# Computational notebook: a three-helix minibinder against a DUF3828 domain-containing protein

Target, DUF3828 domain-containing protein from Devosia sp.: MRPVITTILFSTLCLPAAAQPVTLTPQQVGQIFCIARLGNDMAPVGGLLTADLAATISAAEARNEEVRRGHPDEKPPLGDGIPWQAFPDYADQCEAGKVTFMMDEARVALDYAFTTYPDAGFTDTLSLRLVEDPLGTRVWRIDDIAYANGANLRAALASAFLD

Binder, starting design of 82 residues: GERDDEVRREYFSLYRELQRYMRELAALDPSNRDERERLLRIIEELFDEIVRLLRENGLDDRLDRFIRFYRRFANRFIRRRR

This is the structural model for those sequences.
């Protein structure tokens, strides 16, 4: 019996679908920010800043440490650290609220509340920008915080060392 | 204790009022000099009252945070360019 069958081996290249990186929505950025505030630990937020805001914060922290070393008997201009919220006392509730979009910008309400003092709640706003990460992925990053009283984080950092 | 709760309630009450007037000042048309002066007087009175409350009750850490909070607002909307 002659085998007339030429076996052709087809290697099917199963190319993986191009993996789309999972990116956070503006509301999810706000949710992580709230978790950090309620936990009094801002480490989770560090990777969620624009490069420019991260650099601004790092420079302010370095300057604050420089002043602290020069005047160890006084609290430095930033006191307890970066002013991540308007009200100086820690809230016991924080929720990511209304999100508004405008081009490559988004704003996320951060609704803070005090269970014992319900009339003392306040709303800060995260200002987000859509930026590219090193892989070219469009990602939402925190670029400023607008405080409930009309001030903002970038202005607070810029003016902390005036005098 | 009961004293601590009363101080806390007064502090949050004064802070809520301060924040309301701060927002009004921040939104005010700069050319409205009479309303600006009215809001500044109210804001300064509330600031002084909160400082007194915190000092008189030995709340030094909260006082420090409150003064830094006020300074951030003042640098933006009260004291400016030099």
């Amino acid at each position: 019996m002659r085998p007339v069958i030429t076996t052709i081996l087809f290697s099917t290249l199963c190319l993986p679908a191009a993996a789309q990186p999972v990116t956070l929505t503006p509301q999810q950025v706000g949710q992580i920010f709230c978790i950090a505030r309620l936990g009094n630990d801002m480490a989770p937020v560090g990777g969620l800043l624009t490069a420019d805001l991260a650099a601004t914060i790092s420079a302010a922290e370095a300057r604050n440490e420089e002043v602290r070393r020069g005047h160890p008997d006084e609290k430095p201009p930033l006191g307890d650290g970066i002013p991540w919220q308007a009200f100086p006392d820690y809230a016991d509730q924080c929720e990511a609220g209304k999100v508004t979009f405008m081009m490559d910008e988004a704003r996320v309400a951060l609704d803070y509340a005090f269970t014992t003092y319900p009339d003392a709640g306040f709303t800060d706003t995260l200002s987000l920008r859509l930026v590219e990460d090193p892989l070219g992925t469009r990602v939402w990053r925190i670029d400023d915080i607008a405080y409930a009283n009309g001030a903002n984080l970038r202005a607070a950092l810029a003016s902390a060392f005036l005098d | 204790g009961e004293r601590d709760d009363e101080v806390r309630r007064e502090y949050f009450s004064l802070y809520r009022e301060l924040q309301r007037y701060m927002r009004e000042l921040a939104a005010l048309d700069p050319s409205n000099r009479d309303e600006r002066e009215r809001l500044l007087r109210i804001i300064e009175e509330l600031f002084d009252e909160i400082v007194r409350l915190l000092r008189e009750n030995g709340l030094d850490d909260r006082l420090d945070r409150f003064i830094r909070f006020y300074r951030r607002f003042a640098n933006r909307f009260i004291r400016r360019r030099r």

No laboratory measurements were used: the structures and the effects on binding described here are all computational predictions.

The modelled site was mostly loops, with a few helical residues. Helix 1 of the binder ran over an aromatic patch of the target: binder F12 packed on target F87, F114, Y117 and A120, while binder Y11 and Y15 also met F87. Binder helix 3 lay along the target's proline-rich loop. There binder R62 and R65 formed salt bridges with target D89, R65 also paired with D80, and F69 packed on A86 and P88. Target N149 sat against both helices, touched by binder M22 and F73. Each mutant was compared with the working design, which at first was the starting design.

## 1. Mutant R9I, M22A, F69V, F73L

All four swaps changed binder side chains at the interface. R9 packed on target Y117, M22 and F73 on N149, and F69 on A86 and P88.

The combination is predicted to be strongly damaging, and the working design was kept. The model no longer placed this mutant reliably, so no new contacts can be read. Three of the swaps trimmed large side chains, and lost packing is a plausible cause, but the four effects cannot be separated.

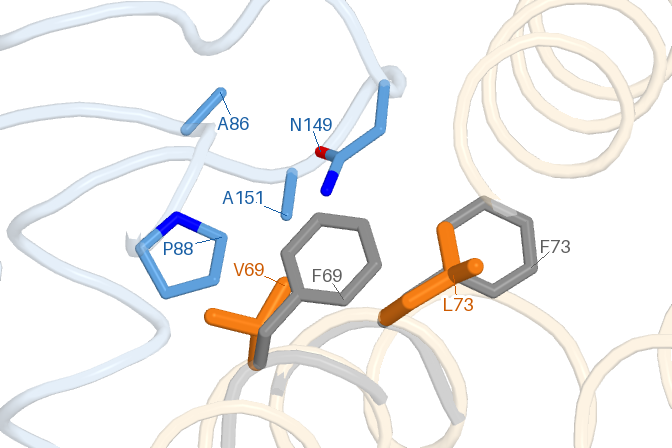
Close-up of F69V and F73L, with the old side chains in gray, the new ones in orange and target residues A86, P88, N149 and A151 in blue. Throughout, dashed lines are the polar contacts of just the one model drawn; only those that persist from model to model count as bonds in the text.

## 2. Mutant R9L, Y11W, R62P, F73L

Binder R9 again lost its arginine next to target Y117, and F73 its ring next to N149. Y11 packed on target F87 and hydrogen-bonded to D89, while R62 packed on D89 and formed a salt bridge with it.

This mutant comes out far behind in the prediction, and the working design stayed unchanged. Its binding position was too uncertain to yield contacts. R62P removed a positive charge facing an acidic residue, which may have contributed, though any of the four could be responsible.

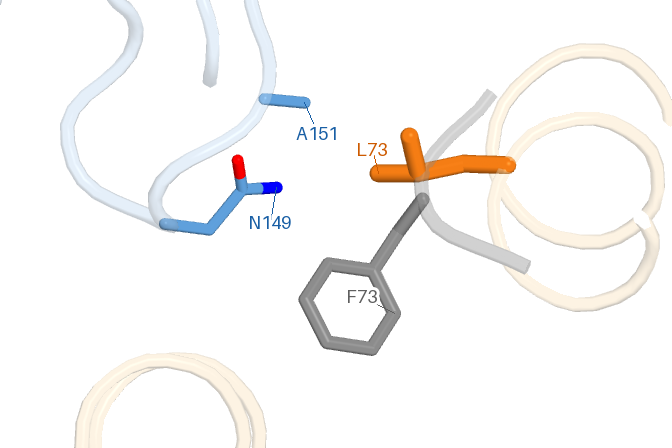
Close-up of F73L, with the mutant laid onto the earlier design's pose and target residues N149 and A151 drawn.

## 3. Mutant Y11W, R62Y, R65E, R72M

Y11 and R62 both engaged target D89, as before. Binder R65 formed salt bridges with D80 and D89 and packed on P88; R72 packed on P83 and A156.

A large predicted loss followed, and nothing was carried forward. The new side chains had no dependable placement. R65E is a natural suspect, since it set a negative charge near two target aspartates, but the test did not isolate it.

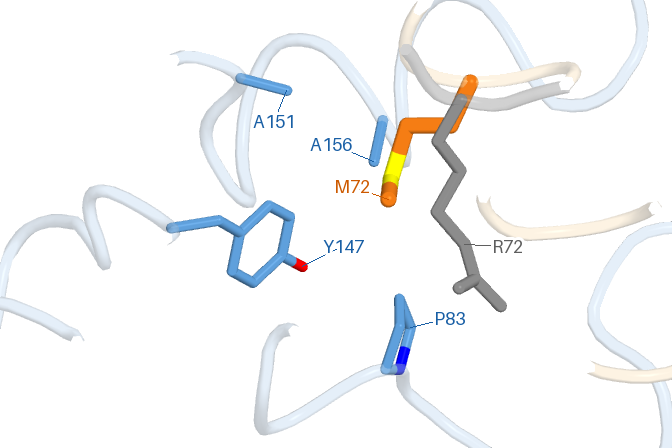
Close-up of R72M, with target residues P83, Y147, A151 and A156 drawn.

## 4. Mutant R72E

This single swap replaced binder R72, whose side chain packed on target P83 and A156, with a shorter, acidic residue.

On its own, R72E is predicted to destabilize the complex severely, so R72 remained. No trustworthy arrangement was left to show what E72 touched. The likely reason is that a short, charged side chain packs poorly on proline and alanine, where arginine can lay down a longer carbon chain.

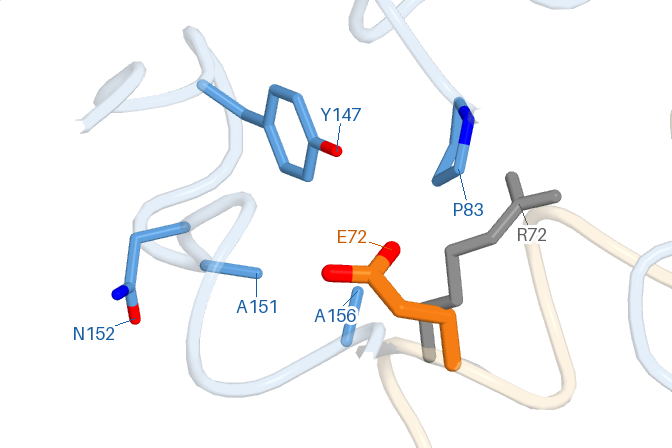
Close-up of R72E, with target residues P83, Y147, A151, N152 and A156 drawn.

## 5. Mutant M22R, R23P

These neighbours sit in binder helix 1. M22 packed on target N149, and the side chain of R23 hydrogen-bonded to the backbone of A148.

The pair is predicted to be highly damaging, and the working design did not change. The model gave no dependable contacts for either new residue. M22R put a charge where a hydrophobic side chain had packed, and R23P removed a hydrogen-bonding side chain; which mattered more is unknown.

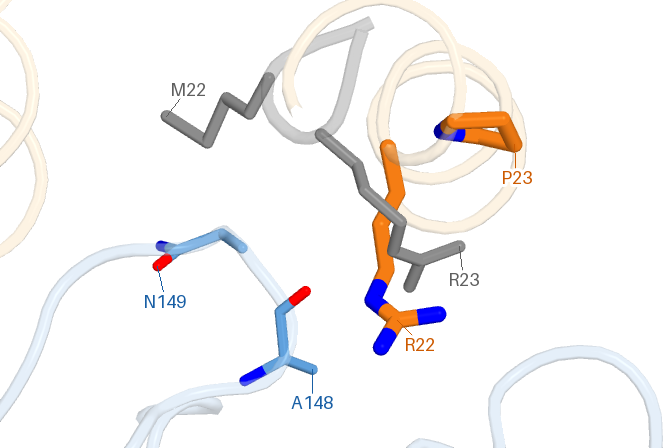
Close-up of M22R and R23P, with the mutant laid onto the earlier design's pose and target residues A148 and N149 drawn.

## 6. Mutant R23A

Here binder R23 was changed alone, removing the side chain that hydrogen-bonded to the backbone of target A148.

The swap is predicted to be tolerated, with essentially no change in rank; it was not carried forward. A23 packed on target N149 instead. Elsewhere, binder R8 gained a hydrogen bond to Y117 and R65 lost its packing on P88. The arginine's hydrogen bond probably contributed little overall.

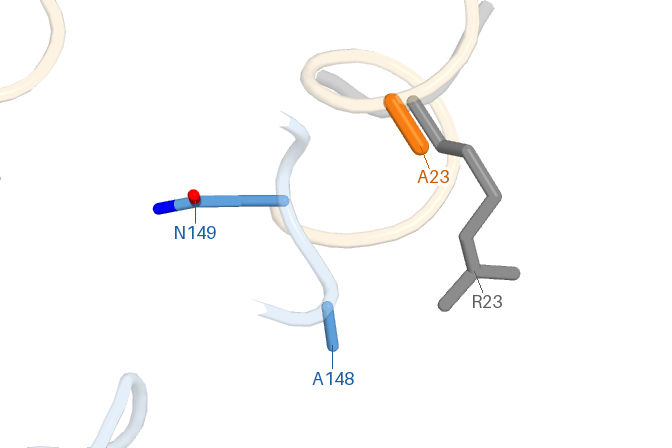
Close-up of R23A, with target residues A148 and N149 drawn.

## 7. Mutant R62T, F66H

Binder R62 held its salt bridge and packing with target D89. F66, one helical turn further on, only grazed P88.

The modelled interaction gets much weaker, and both original residues were retained. Neither replacement could be placed with assurance. Threonine cannot supply the charge that arginine offered D89, which may explain part of the loss, but F66H was never tested separately.

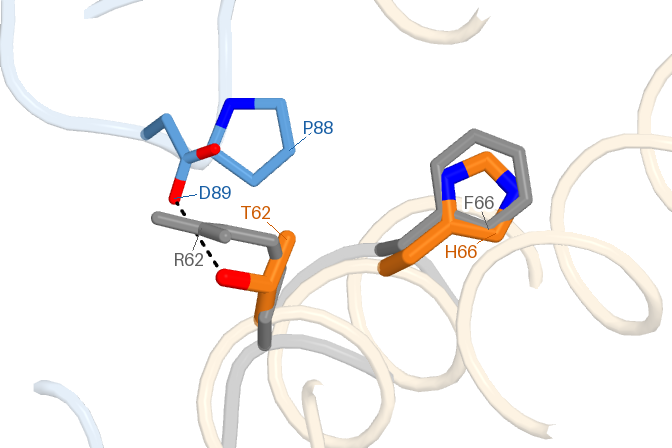
Close-up of R62T and F66H, with target residues P88 and D89 drawn.

## 8. Mutant R62Q, R65L

Both swaps removed positive charge from binder helix 3. R62 paired with target D89, while R65 paired with D80 and D89 and packed on P88.

The prediction put this mutant far behind, leaving the working design as it was. Its contacts could not be resolved. Losing two positive charges opposite acidic residues is a reasonable explanation, although the pair does not show how the loss was shared.

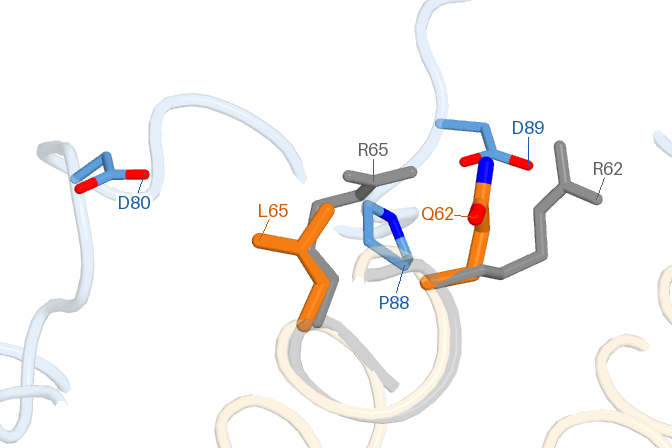
Close-up of R62Q and R65L, with target residues D80, P88 and D89 drawn.

## 9. Mutant R23K

Position 23 was tested again, this time keeping the positive charge. The original R23 side chain hydrogen-bonded to the backbone of target A148.

The result was neutral: K23 is predicted to be tolerated, and R23 stayed. The lysine made only slight contact with A148 and N149. Together with R23A, this suggests that neither the hydrogen bond nor the charge was critical here.

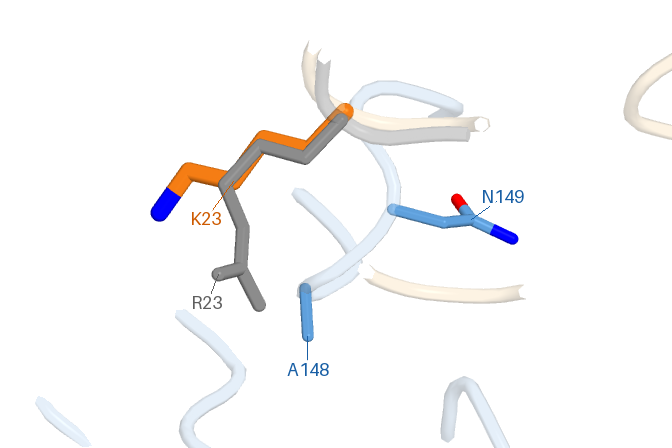
Close-up of R23K, with target residues A148 and N149 drawn.

## 10. Mutant R16K

Binder R16, on helix 1, packed on target D119. The swap kept its positive charge on a different side chain.

R16K is predicted to be advantageous, a plain gain, and it became part of the working design. K16 packed on A120, and its side chain hydrogen-bonded to the backbone of G121. Binder Y15 gained packing on P88, and Q19 on A148 and N149. In exchange, R65 lost packing on P88, and R68 lost hydrogen bonds to the backbones of P76 and P77. The new contacts along helix 1 may have outweighed those losses.

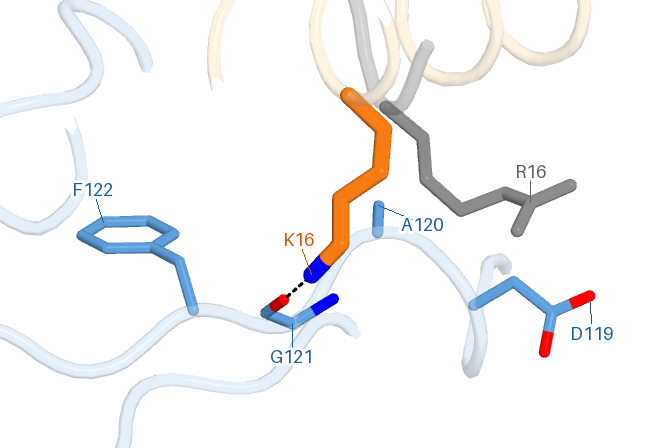
Close-up of R16K, with target residues D119, A120, G121 and F122 drawn.

## 11. Mutant R9A, R23A, F69Y, R72L

In the updated working design, binder R9 packed on target Y117. R23 packed on N149, shared a backbone-to-backbone hydrogen bond with it, and reached the A148 backbone with its side chain. F69 only skimmed A86 and N149. R72 packed on P83, A156 and A160, and its backbone hydrogen-bonded to S159.

The combination comes out ahead in the prediction, and all four swaps were carried forward. A9 still packed on Y117, and A23 kept its packing and backbone hydrogen bond at N149. Y69 packed on P83 and P88; L72 packed on L78, P83 and A160. R65 regained P88 but lost its salt bridge with D89. Better packing by Y69 and L72 on the proline-rich loop may have helped, but credit cannot be assigned to any one swap.

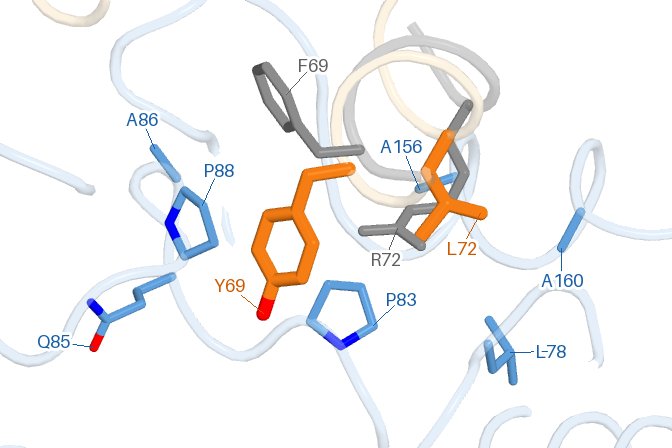
Close-up of F69Y and R72L, with target residues L78, P83, Q85, A86, P88, A156 and A160 drawn.

## 12. Mutant A9I, F12N

Binder A9 packed on target Y117. F12 packed on F87, D89, F114, Y117 and A120.

This mutant is predicted to be badly damaging, so A9 and F12 were kept. The complex lost its well-defined modelled placement. Putting a small polar side chain among target aromatics is the likelier problem, though A9I was not tested alone.

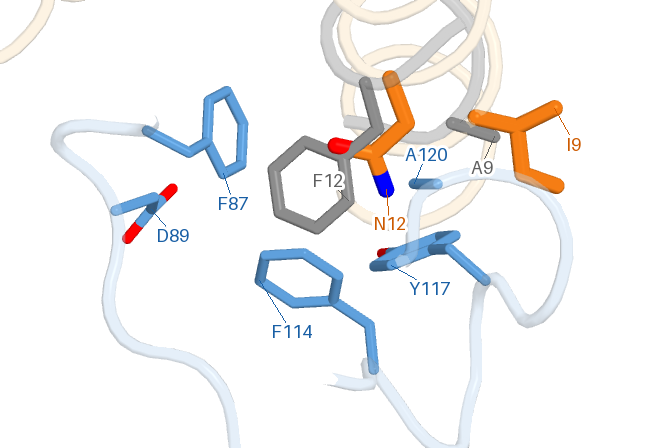
Close-up of A9I and F12N, with the mutant laid onto the earlier design's pose and target residues F87, D89, F114, Y117 and A120 drawn.

## 13. Mutant K16P

Binder K16 packed on target A120, and its side chain hydrogen-bonded to the backbones of D119 and G121. Proline removed that side-chain hydrogen bonding.

No meaningful change was predicted, and K16 stayed in the working design. P16 packed on F87 and A120, while binder A9 lost its packing on Y117. The added hydrophobic contact may have offset the missing hydrogen bonds.

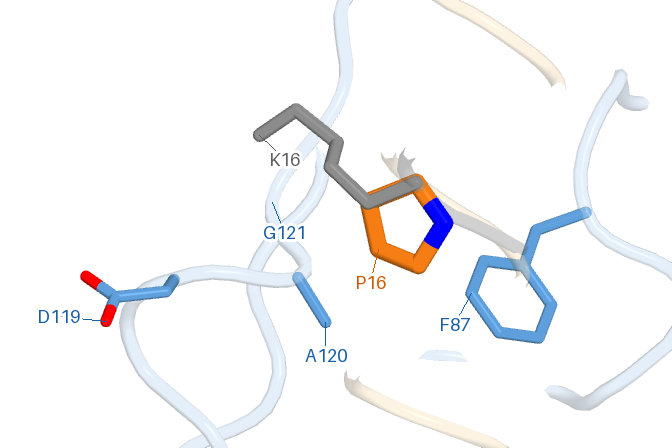
Close-up of K16P, with target residues F87, D119, A120 and G121 drawn.

## 14. Mutant R68F, R76V

Binder R68 packed on target G79 but sat close to K75, which carries the same charge. R76 packed on A155.

The pair is predicted to be tolerated, roughly level with the working design, and neither swap was adopted. F68 packed on L78, G79 and D80; V76 packed on A151, A155 and A156. Binder F73 lost its contact with A151. The contacts do not explain why the added packing brought no predicted gain.

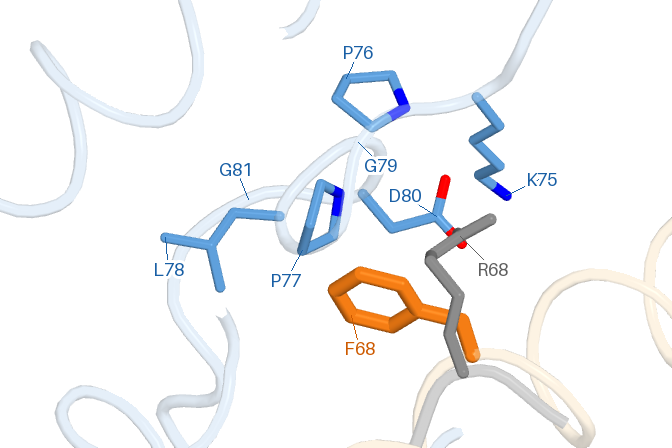
Close-up of R68F, with target residues K75, P76, P77, L78, G79, D80 and G81 drawn.

## 15. Mutant D5E, Q19M

Binder D5 made only marginal contact with target Y117, and Q19 packed on N149.

The modelled interaction gets stronger, a plain predicted gain, and both swaps entered the working design. E5 still made only marginal contact with Y117. M19 packed on A86, F87, F122 and N149. Methionine's hydrophobic side chain suits that partly aromatic surface, making Q19M the likelier contributor, though the two were not separated.

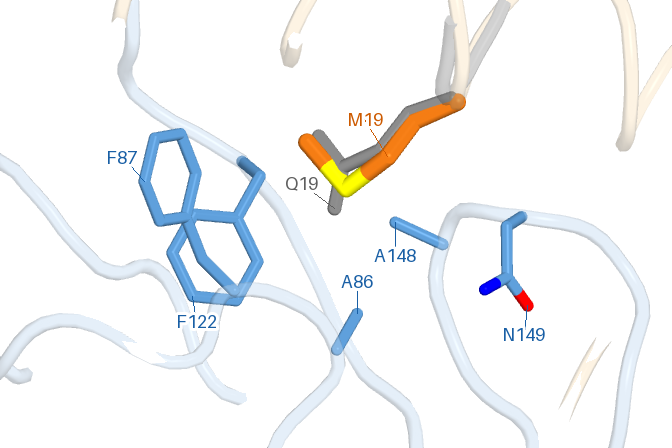
Close-up of Q19M, with target residues A86, F87, F122, A148 and N149 drawn.

## The final design

The last working design was the overall best, with a large predicted improvement over the start. It carries D5E, R9A, R16K, Q19M, R23A, F69Y and R72L.

Final binder sequence: GERDEEVRAEYFSLYKELMRYMAELAALDPSNRDERERLLRIIEELFDEIVRLLRENGLDDRLDRFIRYYRLFANRFIRRRR

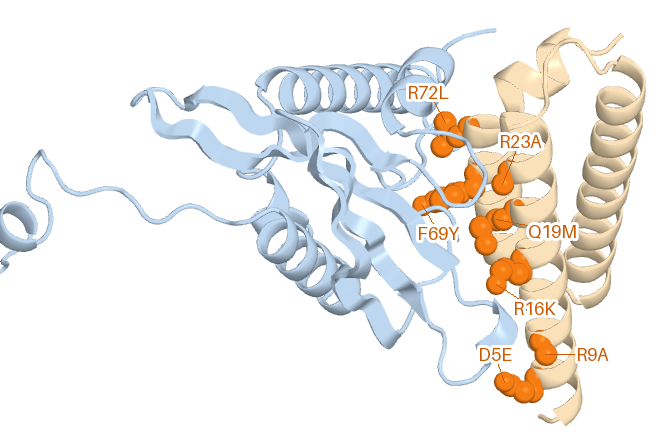
The whole final complex, with the target in pale blue, the binder in pale orange and the side chains that differ from the start as orange spheres.

## What this target wants from a binder

The predictions favor a hydrophobic, largely aromatic face on helix 1. Binder F12 sits at its center, against target F87, F114, Y117 and A120, and Y11 and Y15 support it at F87. Position 19 appears to suit a hydrophobic side chain such as methionine. Polar replacement at 12 looks risky, though it was tested only alongside A9I.

On helix 3, the predictions favor keeping arginine at 62 and 65, near target D89 and D80. Every mutant that changed either one fell far behind, but always with other swaps present. Position 69 accepted tyrosine within a successful combination, and 73 is best left as phenylalanine, since both mutants with F73L failed, again in company. Position 72 needs a side chain that can pack on P83: leucine worked within a combination, while glutamate alone was strongly damaging.

Other positions look more forgiving. Position 23 tolerated alanine or lysine, and 16 favored lysine over arginine but also accepted proline. Above all, the predictions advise against acidic residues at 72 and, more tentatively, at 65, and against giving up the hydrophobic contacts around target F87 and N149.